Swapping side chains on a nanobody against TusE

The starting design is a nanobody that sits with all three of its binding loops, CDR1 to CDR3, against a helical patch of the sulfurtransferase TusE from Yersinia pestis. Every structure and outcome here reflects how a prediction model sees the interface, and none comes from an experiment.

The target sequence: MLEFEGRIIDTDAQGYLKNSTDWSEALAPVLAEQEGITLTEPHWEVVRFVRAFYQEFNTSPAIRMLVKAMAQKYGEEKGNSRYLYRLFPKGPAKQATKIAGLPKPVKCI

The starting nanobody: EVQLVESGGGLVQPGGSLRLSCAASGFTSLFFSYIGWVRRAPGKGEELVARLLPILGATYYADSVKGRFTISADISKNTAYLQMNSLRVEDTAVYYCARRPFRLLGGSSEEIWGQGTLVTVSS

A model of the two together, with the target as the first chain:
Amino acid sequence: MLEFEGRIIDTDAQGYLKNSTDWSEALAPVLAEQEGITLTEPHWEVVRFVRAFYQEFNTSPAIRMLVKAMAQKYGEEKGNSRYLYRLFPKGPAKQATKIAGLPKPVKCI
Amino acid sequence: EVQLVESGGGLVQPGGSLRLSCAASGFTSLFFSYIGWVRRAPGKGEELVARLLPILGATYYADSVKGRFTISADISKNTAYLQMNSLRVEDTAVYYCARRPFRLLGGSSEEIWGQGTLVTVSS
């Protein structure tokens, strides 16, 4: 768990939000700092994309889906593993999903 | 311009089979789309018969066609199919291919339809 704006935010041992309704754009930088990440506009682009993916498909994207969908929307300069791992060194799908306040990804990601 | 062209309709006896095709042009790939088959029978409204979401491999079938119809796509040919087996008189309708892009990719979420292909099931 973590404290934010005088409230206790419930998280699991790995840092995923337990209640997705606790998420806000103000909370995302706090979640990112726990991942060792300072959010920049490129990070936000991916975080917002992962949230949009979840809203449309009701699932968090696996890395291969994220790469393909990012490539389709933003081109191969941003839709590739090298770019995404530079932004999220411990795993783009995992870290972006956590920062986006979304449920833990499926095991095979 | 995105266009859908259906083919494969015709006259068939009950118990027979047809395969409908939906050739898509004017966009990058069906992989990033919801693809569906909708039918309109005389005196009835529209019925969503089947839908495919290729990125997830997810399918939907109306109860009236489960086990008899199969939706699929060949992404390399940018073509969707409806395999219709064990056809019944009640399957008589004009069949339309419909496609909607993913909202997450931006742009219009407008669903587009083909012109339809007639399937008649009768003795």
């Amino acid at each position: 768990m973590l404290e934010f704006e005088g409230r206790i935010i419930d998280t699991d041992a790995q840092g995923y939000l337990k209640n997705s309704t606790d998420w806000s754009e103000a909370l995302a930088p706090v979640l990112a700092e726990q991942e060792g990440i300072t959010l920049t506009e490129p990070h936000w682009e991916v975080v917002r994309f992962v949230r949009a993916f979840y809203q449309e498909f009701n699932t968090s994207p696996a890395i291969r889906m994220l790469v393909k969908a990012m490539a389709q929307k933003y081109g191969e300069e941003k839709g590739n593993s090298r770019y995404l791992y530079r932004l999220f060194p411990k795993g783009p799908a995992k870290q972006a999903t956590k920062i986006a306040g979304l449920p833990k990804p499926v095991k095979c990601i | 311009e995105v266009q859908l062209v259906e083919s494969g309709g015709g006259l068939v006896q009950p118990g027979g089979s047809l395969r409908l095709s939906c050739a898509a042009s004017g966009f990058t790939s069906l992989f990033f789309s919801y693809i569906g088959w909708v039918r309109r029978a005389p005196g009835k409204g529209e019925e969503l018969v089947a839908r495919l979401l290729p990125i997830l491999g997810a399918t939907y079938y109306a109860d009236s066609v489960k086990g008899r119809f199969t939706i699929s796509a060949d992404i390399s040919k940018n073509t969707a199919y409806l395999q219709m087996n064990s056809l019944r008189v009640e399957d008589t309708a004009v069949y339309y291919c419909a496609r909607r892009p993913f909202r997450l990719l931006g742009g219009s979420s407008e669903e587009i339809w083909g012109q339809g292909t007639l399937v008649t099931v009768s003795s």

Residues are numbered sequentially along each chain, not by an antibody scheme. In CDR1, Phe31 rests against target Lys68 and Phe32 against target Gln72, while Tyr34 hydrogen bonds to target Glu56 and leans on the neighbouring Phe57. CDR2 brings Leu53 and Leu56 to that same ring, with Leu56 also reaching target Met65. In CDR3, Phe102 lies over target Glu56 and Phe57, Leu104 nestles among target Phe49, Ala52 and Phe53, and Leu105 meets target Gln72 and Lys73. Each round makes its swaps in the parent, the best nanobody so far.

Round 1 tries Leu53Phe/Arg100Tyr, which scores below the parent. Binder Leu53 lies against target Phe57 and Arg100 grazes target Glu56, but the variant has no reliable placement to compare them with. Two new rings may crowd the site, though neither swap can be blamed alone.

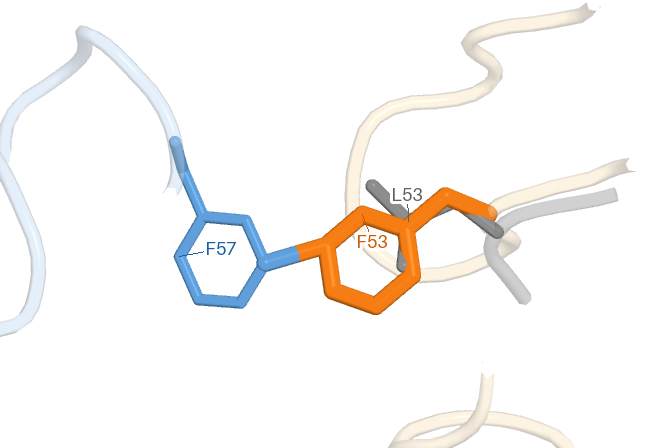
Leu53Phe beside target Phe57, with the old side chain in gray, the new one in orange and the target in blue. Throughout, dashed lines are the polar contacts of just the one model drawn; some don't hold up in repeat predictions, and the text doesn't count them.

In round 2, Phe102Ser scores level with the parent and is not kept. Serine still touches target Glu56 and Phe57, and among other shifts, binder Arg103 gains a salt bridge to Glu56 while binder Leu56 leaves target Met65. The ring at position 102 seems dispensable here.

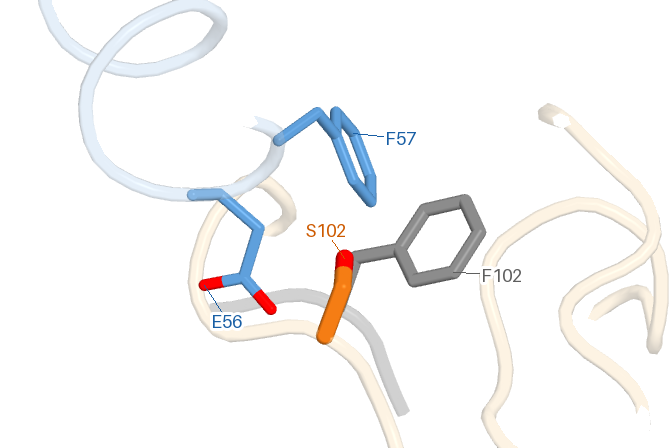
Phe102Ser with target Glu56 and Phe57.

Round 3 brings Tyr34Arg/Leu104Arg, a predicted loss. The model cannot place this variant with confidence. Both original residues lie against aromatic rings of the target, so charged replacements plausibly suit them poorly, but their effects are not separated.

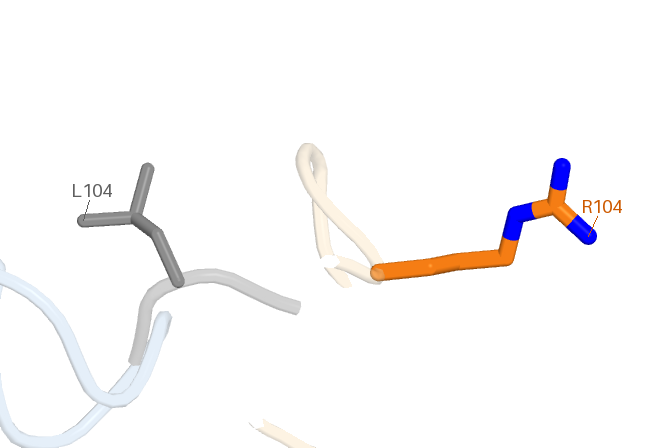
Leu104Arg, with the old binder laid onto the new pose and no target residue close enough to draw.

Thr28Gln/Leu56Met, in round 4, probably scores below the parent. Binder Thr28 has no lasting hold on the target, whereas Leu56 touches target Phe57 and Met65. The variant's position is uncertain, so its contacts offer no explanation.

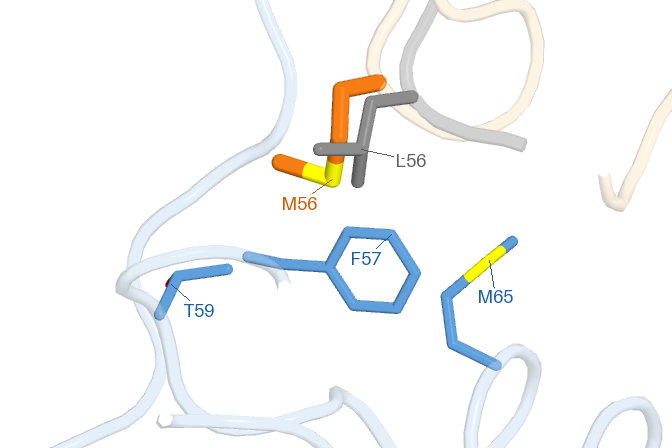
Leu56Met near target Phe57, Thr59 and Met65.

Round 5 tests Leu105Tyr, which is predicted to bind worse. Leucine lies along target Gln72 and Lys73, whose side chains offer nonpolar stems beneath their polar tips. With tyrosine, no dependable arrangement emerges, perhaps because the longer, rigid ring fits that surface badly.

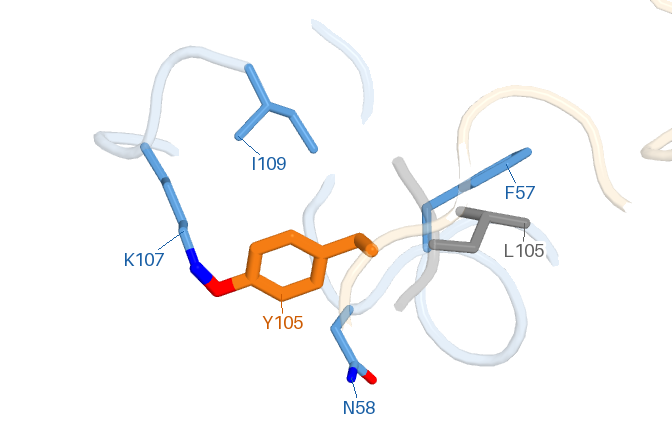
Leu105Tyr with target Phe57, Asn58, Lys107 and Ile109, the old binder laid onto the new pose.

Round 6 pairs Leu53Val/Ala58Arg, for a large predicted gain. The smaller valine only brushes target Phe57, while arginine hydrogen bonds to that residue's backbone, where alanine had no regular contact. The new bond is an appealing explanation, but trimming binder position 53 could also let the loop settle. Both swaps go into the new parent.

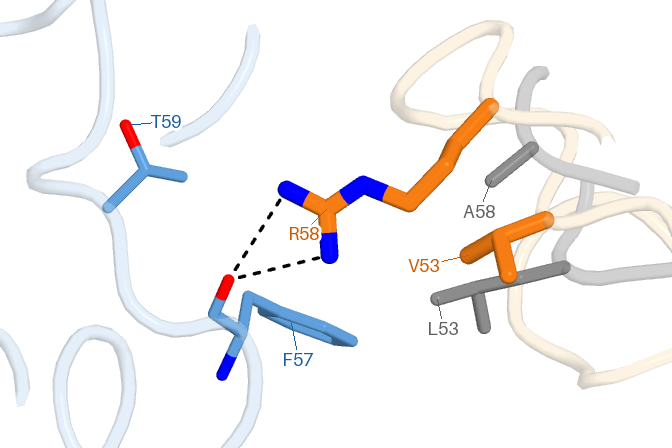
Leu53Val/Ala58Arg with target Phe57 and Thr59.

With Phe102Lys in round 7, the nanobody is predicted to bind far more weakly. The parent's ring rests on target Phe57, and the variant cannot be placed reliably. Since serine was tolerated in the earlier parent, lysine's charge or length is a likelier cause than the missing ring, even with acidic target Glu56 nearby.

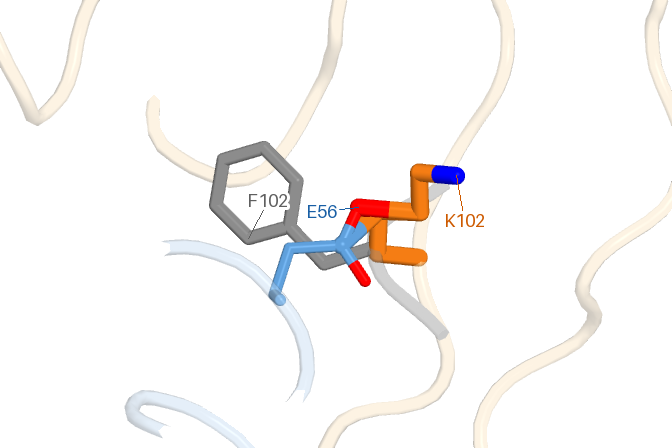
Phe102Lys near target Glu56, the old binder laid onto the new pose.

Round 8 makes Tyr34Trp, probably a predicted loss. Tryptophan keeps a hydrogen bond to target Glu56 and contact with target Phe57, but no longer lies snugly against the glutamate. Binder Arg100 and Arg103 pick up contacts with Glu56, including a salt bridge from Arg100, apparently without making up the difference.

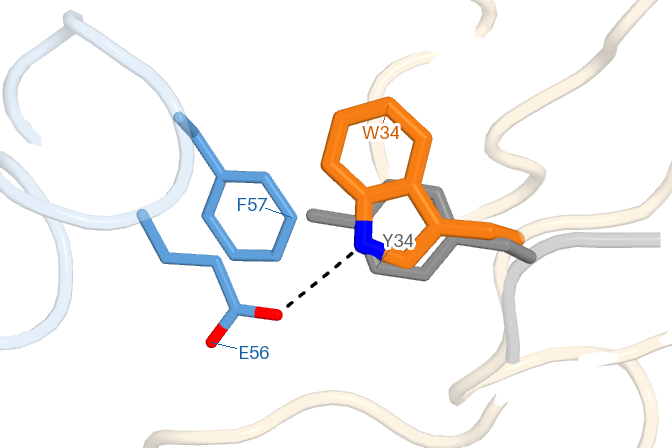
Tyr34Trp with target Glu56 and Phe57.

In round 9, Leu104Ile scores below the parent. Isoleucine retains the backbone hydrogen bonds and still meets target Phe49, Ala52 and Phe53, but loses target Phe57, while binder Phe32 slips off target Lys68. The two side chains are equal in size, which suggests that this hydrophobic patch is sensitive to shape: isoleucine branches closer to the backbone.

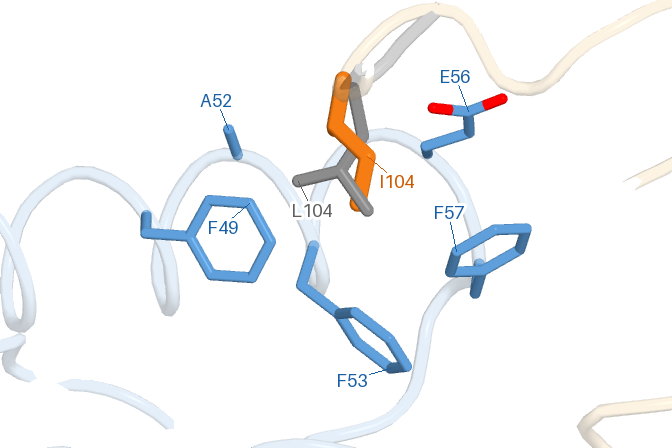
Leu104Ile among target Phe49, Ala52, Phe53, Glu56 and Phe57.

Round 10 introduces Phe32Asn, which is predicted to bind far worse. The ring spans target Lys68 and Gln72, whereas asparagine reaches only Gln72, adding a hydrogen bond there. Binder Phe31, Tyr34 and Leu105 also lose contacts, although CDR2 gains some. A small polar group seems a poor substitute for a broad, flat surface.

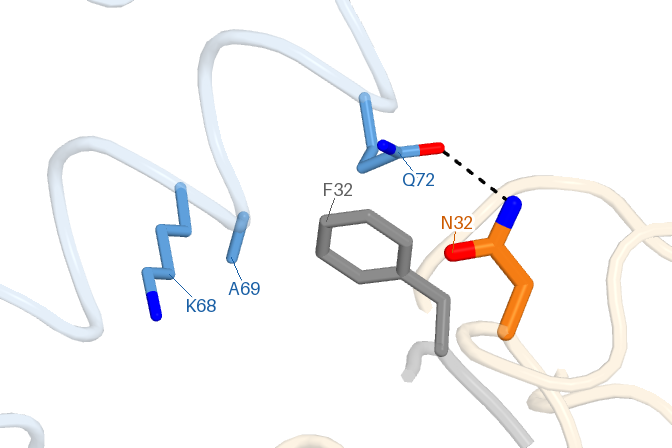
Phe32Asn with target Lys68, Ala69 and Gln72.

Gly57Leu, in round 11, leaves the prediction about unchanged. Leucine reaches target Ile109 from a position where glycine made no consistent contact. Extra surface outside the main patch appears to add little, and the parent keeps its glycine.

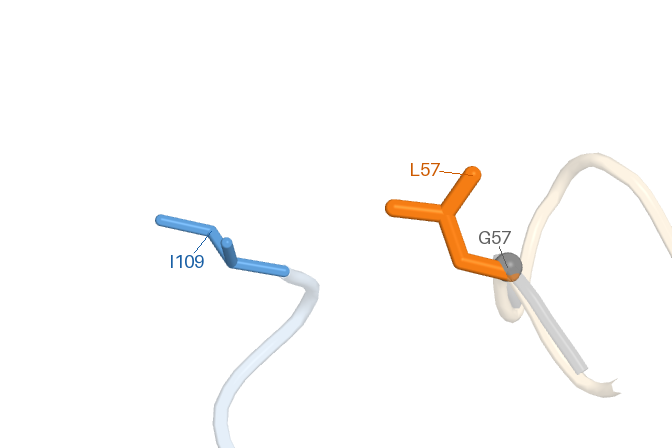
Gly57Leu beside target Ile109.

Round 12 tries Ser109Thr, which scores slightly above the parent and is carried forward. Neither residue has a stable contact with the target. A backbone hydrogen bond to target Lys73 passes from binder Leu104 to Leu105, hinting at a small adjustment of CDR3, but the contacts do not really explain the gain.

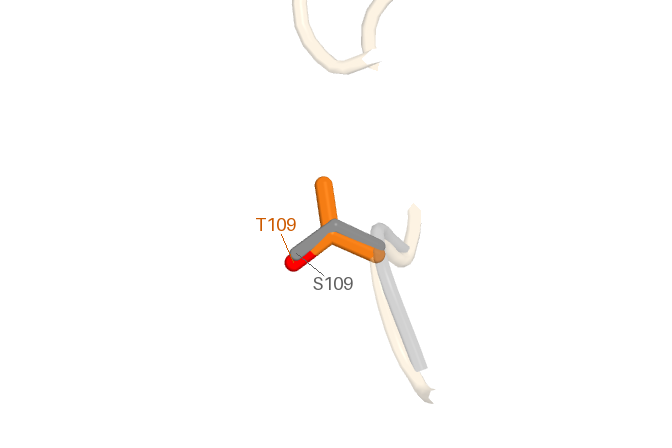
Ser109Thr, with no target residue close enough to draw.

In round 13, Phe31Asp is predicted to bind more weakly. Aspartate forms a salt bridge with target Lys68 in place of the ring's contact, and amid other shifts binder Tyr34 loses target Phe57 and binder Leu56 loses target Phe53. A charged pair must give up water to form, and may be worth less here than a ring against the lysine.

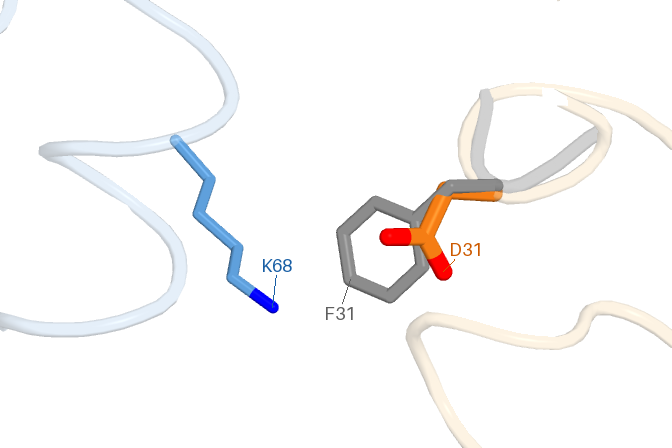
Phe31Asp beside target Lys68.

Round 14 combines Leu56Phe/Pro101Lys, a predicted loss. Phenylalanine keeps leucine's contacts with target Phe53, Phe57 and Met65 and adds Ile109, while lysine gives up proline's faint touch on target Glu56. Binder Phe32 and Tyr34 both lose contacts. Added bulk in CDR2 or the loss of proline's stiffness in CDR3 could be responsible.

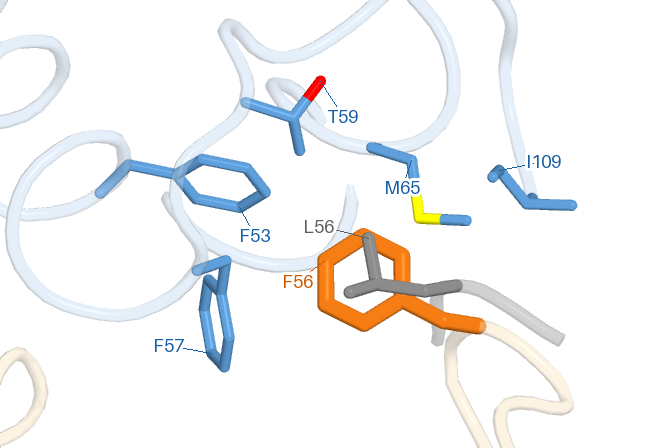
Leu56Phe with target Phe53, Phe57, Thr59, Met65 and Ile109.

Phe31Ile/Leu104Ile, in round 15, scores far below the parent. Binder Ile31 hardly reaches target Lys68, Ile104 again misses target Phe57, and binder Tyr34 and Leu56 lose contacts too. Leu104Ile was already unfavourable alone, so the steeper drop suggests an added cost from removing the Phe31 ring, though the parent has changed slightly since then.

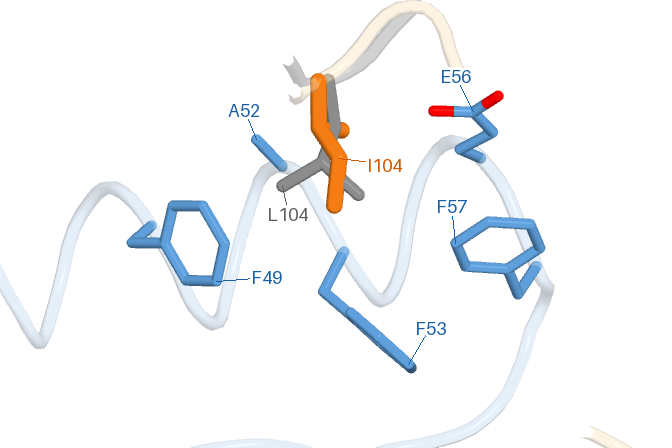
Leu104Ile with target Phe49, Ala52, Phe53, Glu56 and Phe57.

Round 16 tests Arg103His/Leu105Glu, which is predicted to bind worse. Histidine keeps the backbone hydrogen bond to target Glu56, adds one from its side chain and touches target Gln55. Glutamate, however, abandons target Gln72 and Lys73 despite the lysine's opposite charge, and binder Arg58 loses its hydrogen bond. Losing leucine is a plausible cause, but the pair leaves that open.

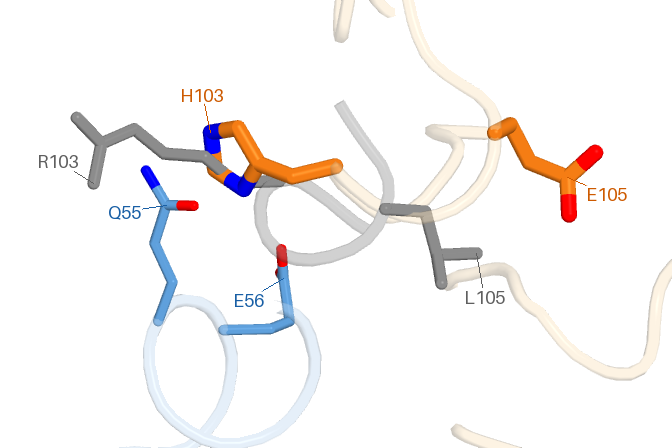
Arg103His/Leu105Glu with target Gln55 and Glu56, the old binder laid onto the new pose.

In round 17, Ile55Leu is predicted to bind more tightly, and it joins the parent. Isoleucine touches only target Met65, while leucine also reaches target Phe53 and Phe57. Moving the branch point one carbon outward seems to let the same amount of hydrocarbon cover more of this nonpolar cluster.

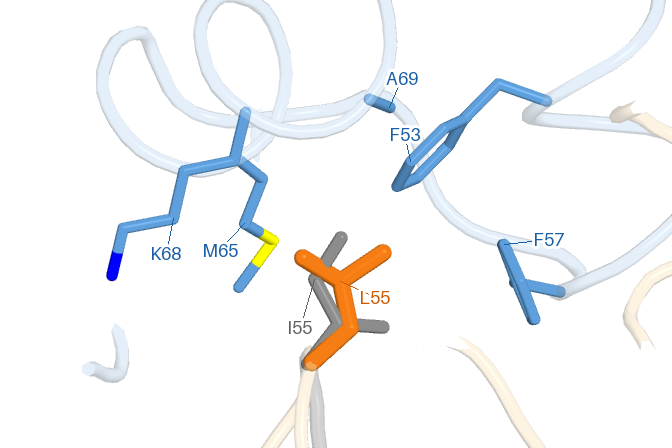
Ile55Leu among target Phe53, Phe57, Met65, Lys68 and Ala69.

Round 18 makes Phe32Ser, a large predicted loss. Like asparagine, serine hydrogen bonds to target Gln72 but lets go of target Lys68. Binder Leu55 also shifts away from target Phe53 and Met65, so the ring may help hold the neighbouring loop in place.

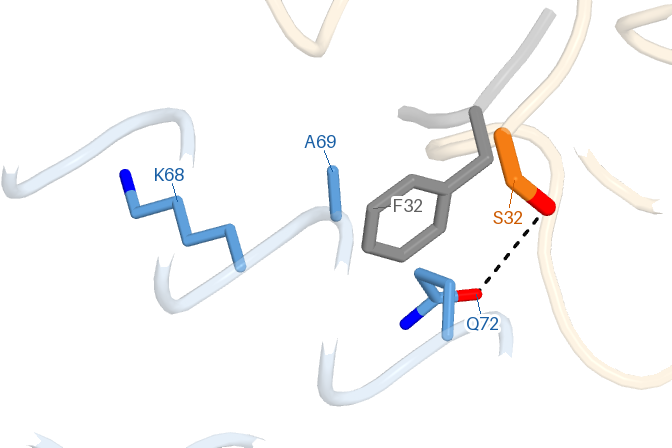
Phe32Ser with target Lys68, Ala69 and Gln72.

In round 19, Phe32Tyr scores about even with the parent and is not adopted. Tyrosine preserves the contacts with target Lys68 and Gln72 and adds a hydrogen bond to the lysine's backbone. Set beside asparagine and serine, this suggests that the ring matters much more than an extra polar bond.

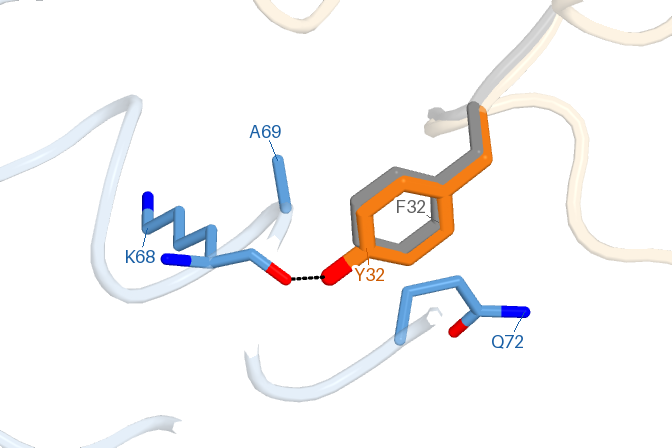
Phe32Tyr with target Lys68, Ala69 and Gln72.

The best design overall is the one from round 17, carrying Leu53Val/Ile55Leu/Ala58Arg/Ser109Thr. It is predicted to bind far better than the start, and its interface is modelled with confidence.

Its sequence: EVQLVESGGGLVQPGGSLRLSCAASGFTSLFFSYIGWVRRAPGKGEELVARLVPLLGRTYYADSVKGRFTISADISKNTAYLQMNSLRVEDTAVYYCARRPFRLLGGSTEEIWGQGTLVTVSS

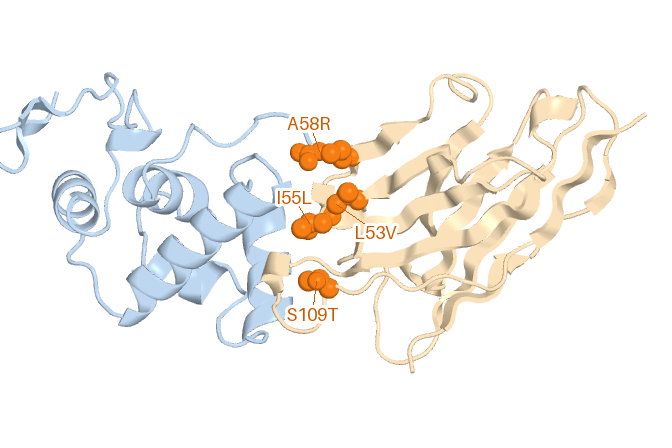
The whole final complex, with the target in pale blue, the binder in pale orange and the side chains that differ from the start as orange spheres.

Against TusE, the predictions favour well-shaped hydrophobic side chains around the target's Phe49, Phe53, Phe57 and Met65. Leucines at binder positions 55, 56 and 104 supply them, and at 55 and 104 leucine scores above isoleucine. Target Lys68, Gln72 and Lys73 also seem to prefer nonpolar cover, from phenylalanine at binder position 31, phenylalanine or tyrosine at 32, and leucine at 105.

The favoured hydrogen bonds run from binder Tyr34 to target Glu56, from the CDR3 backbone to target Glu56 and Lys73, and from binder Arg58, tested only together with Val53, to the backbone of target Phe57. The predictions argue against small polar residues at binder position 32, aspartate at 31, lysine at 102, tyrosine at 105 and probably tryptophan at 34. Above all, they discourage trading a well-fitted ring in CDR1 for a new hydrogen bond or salt bridge.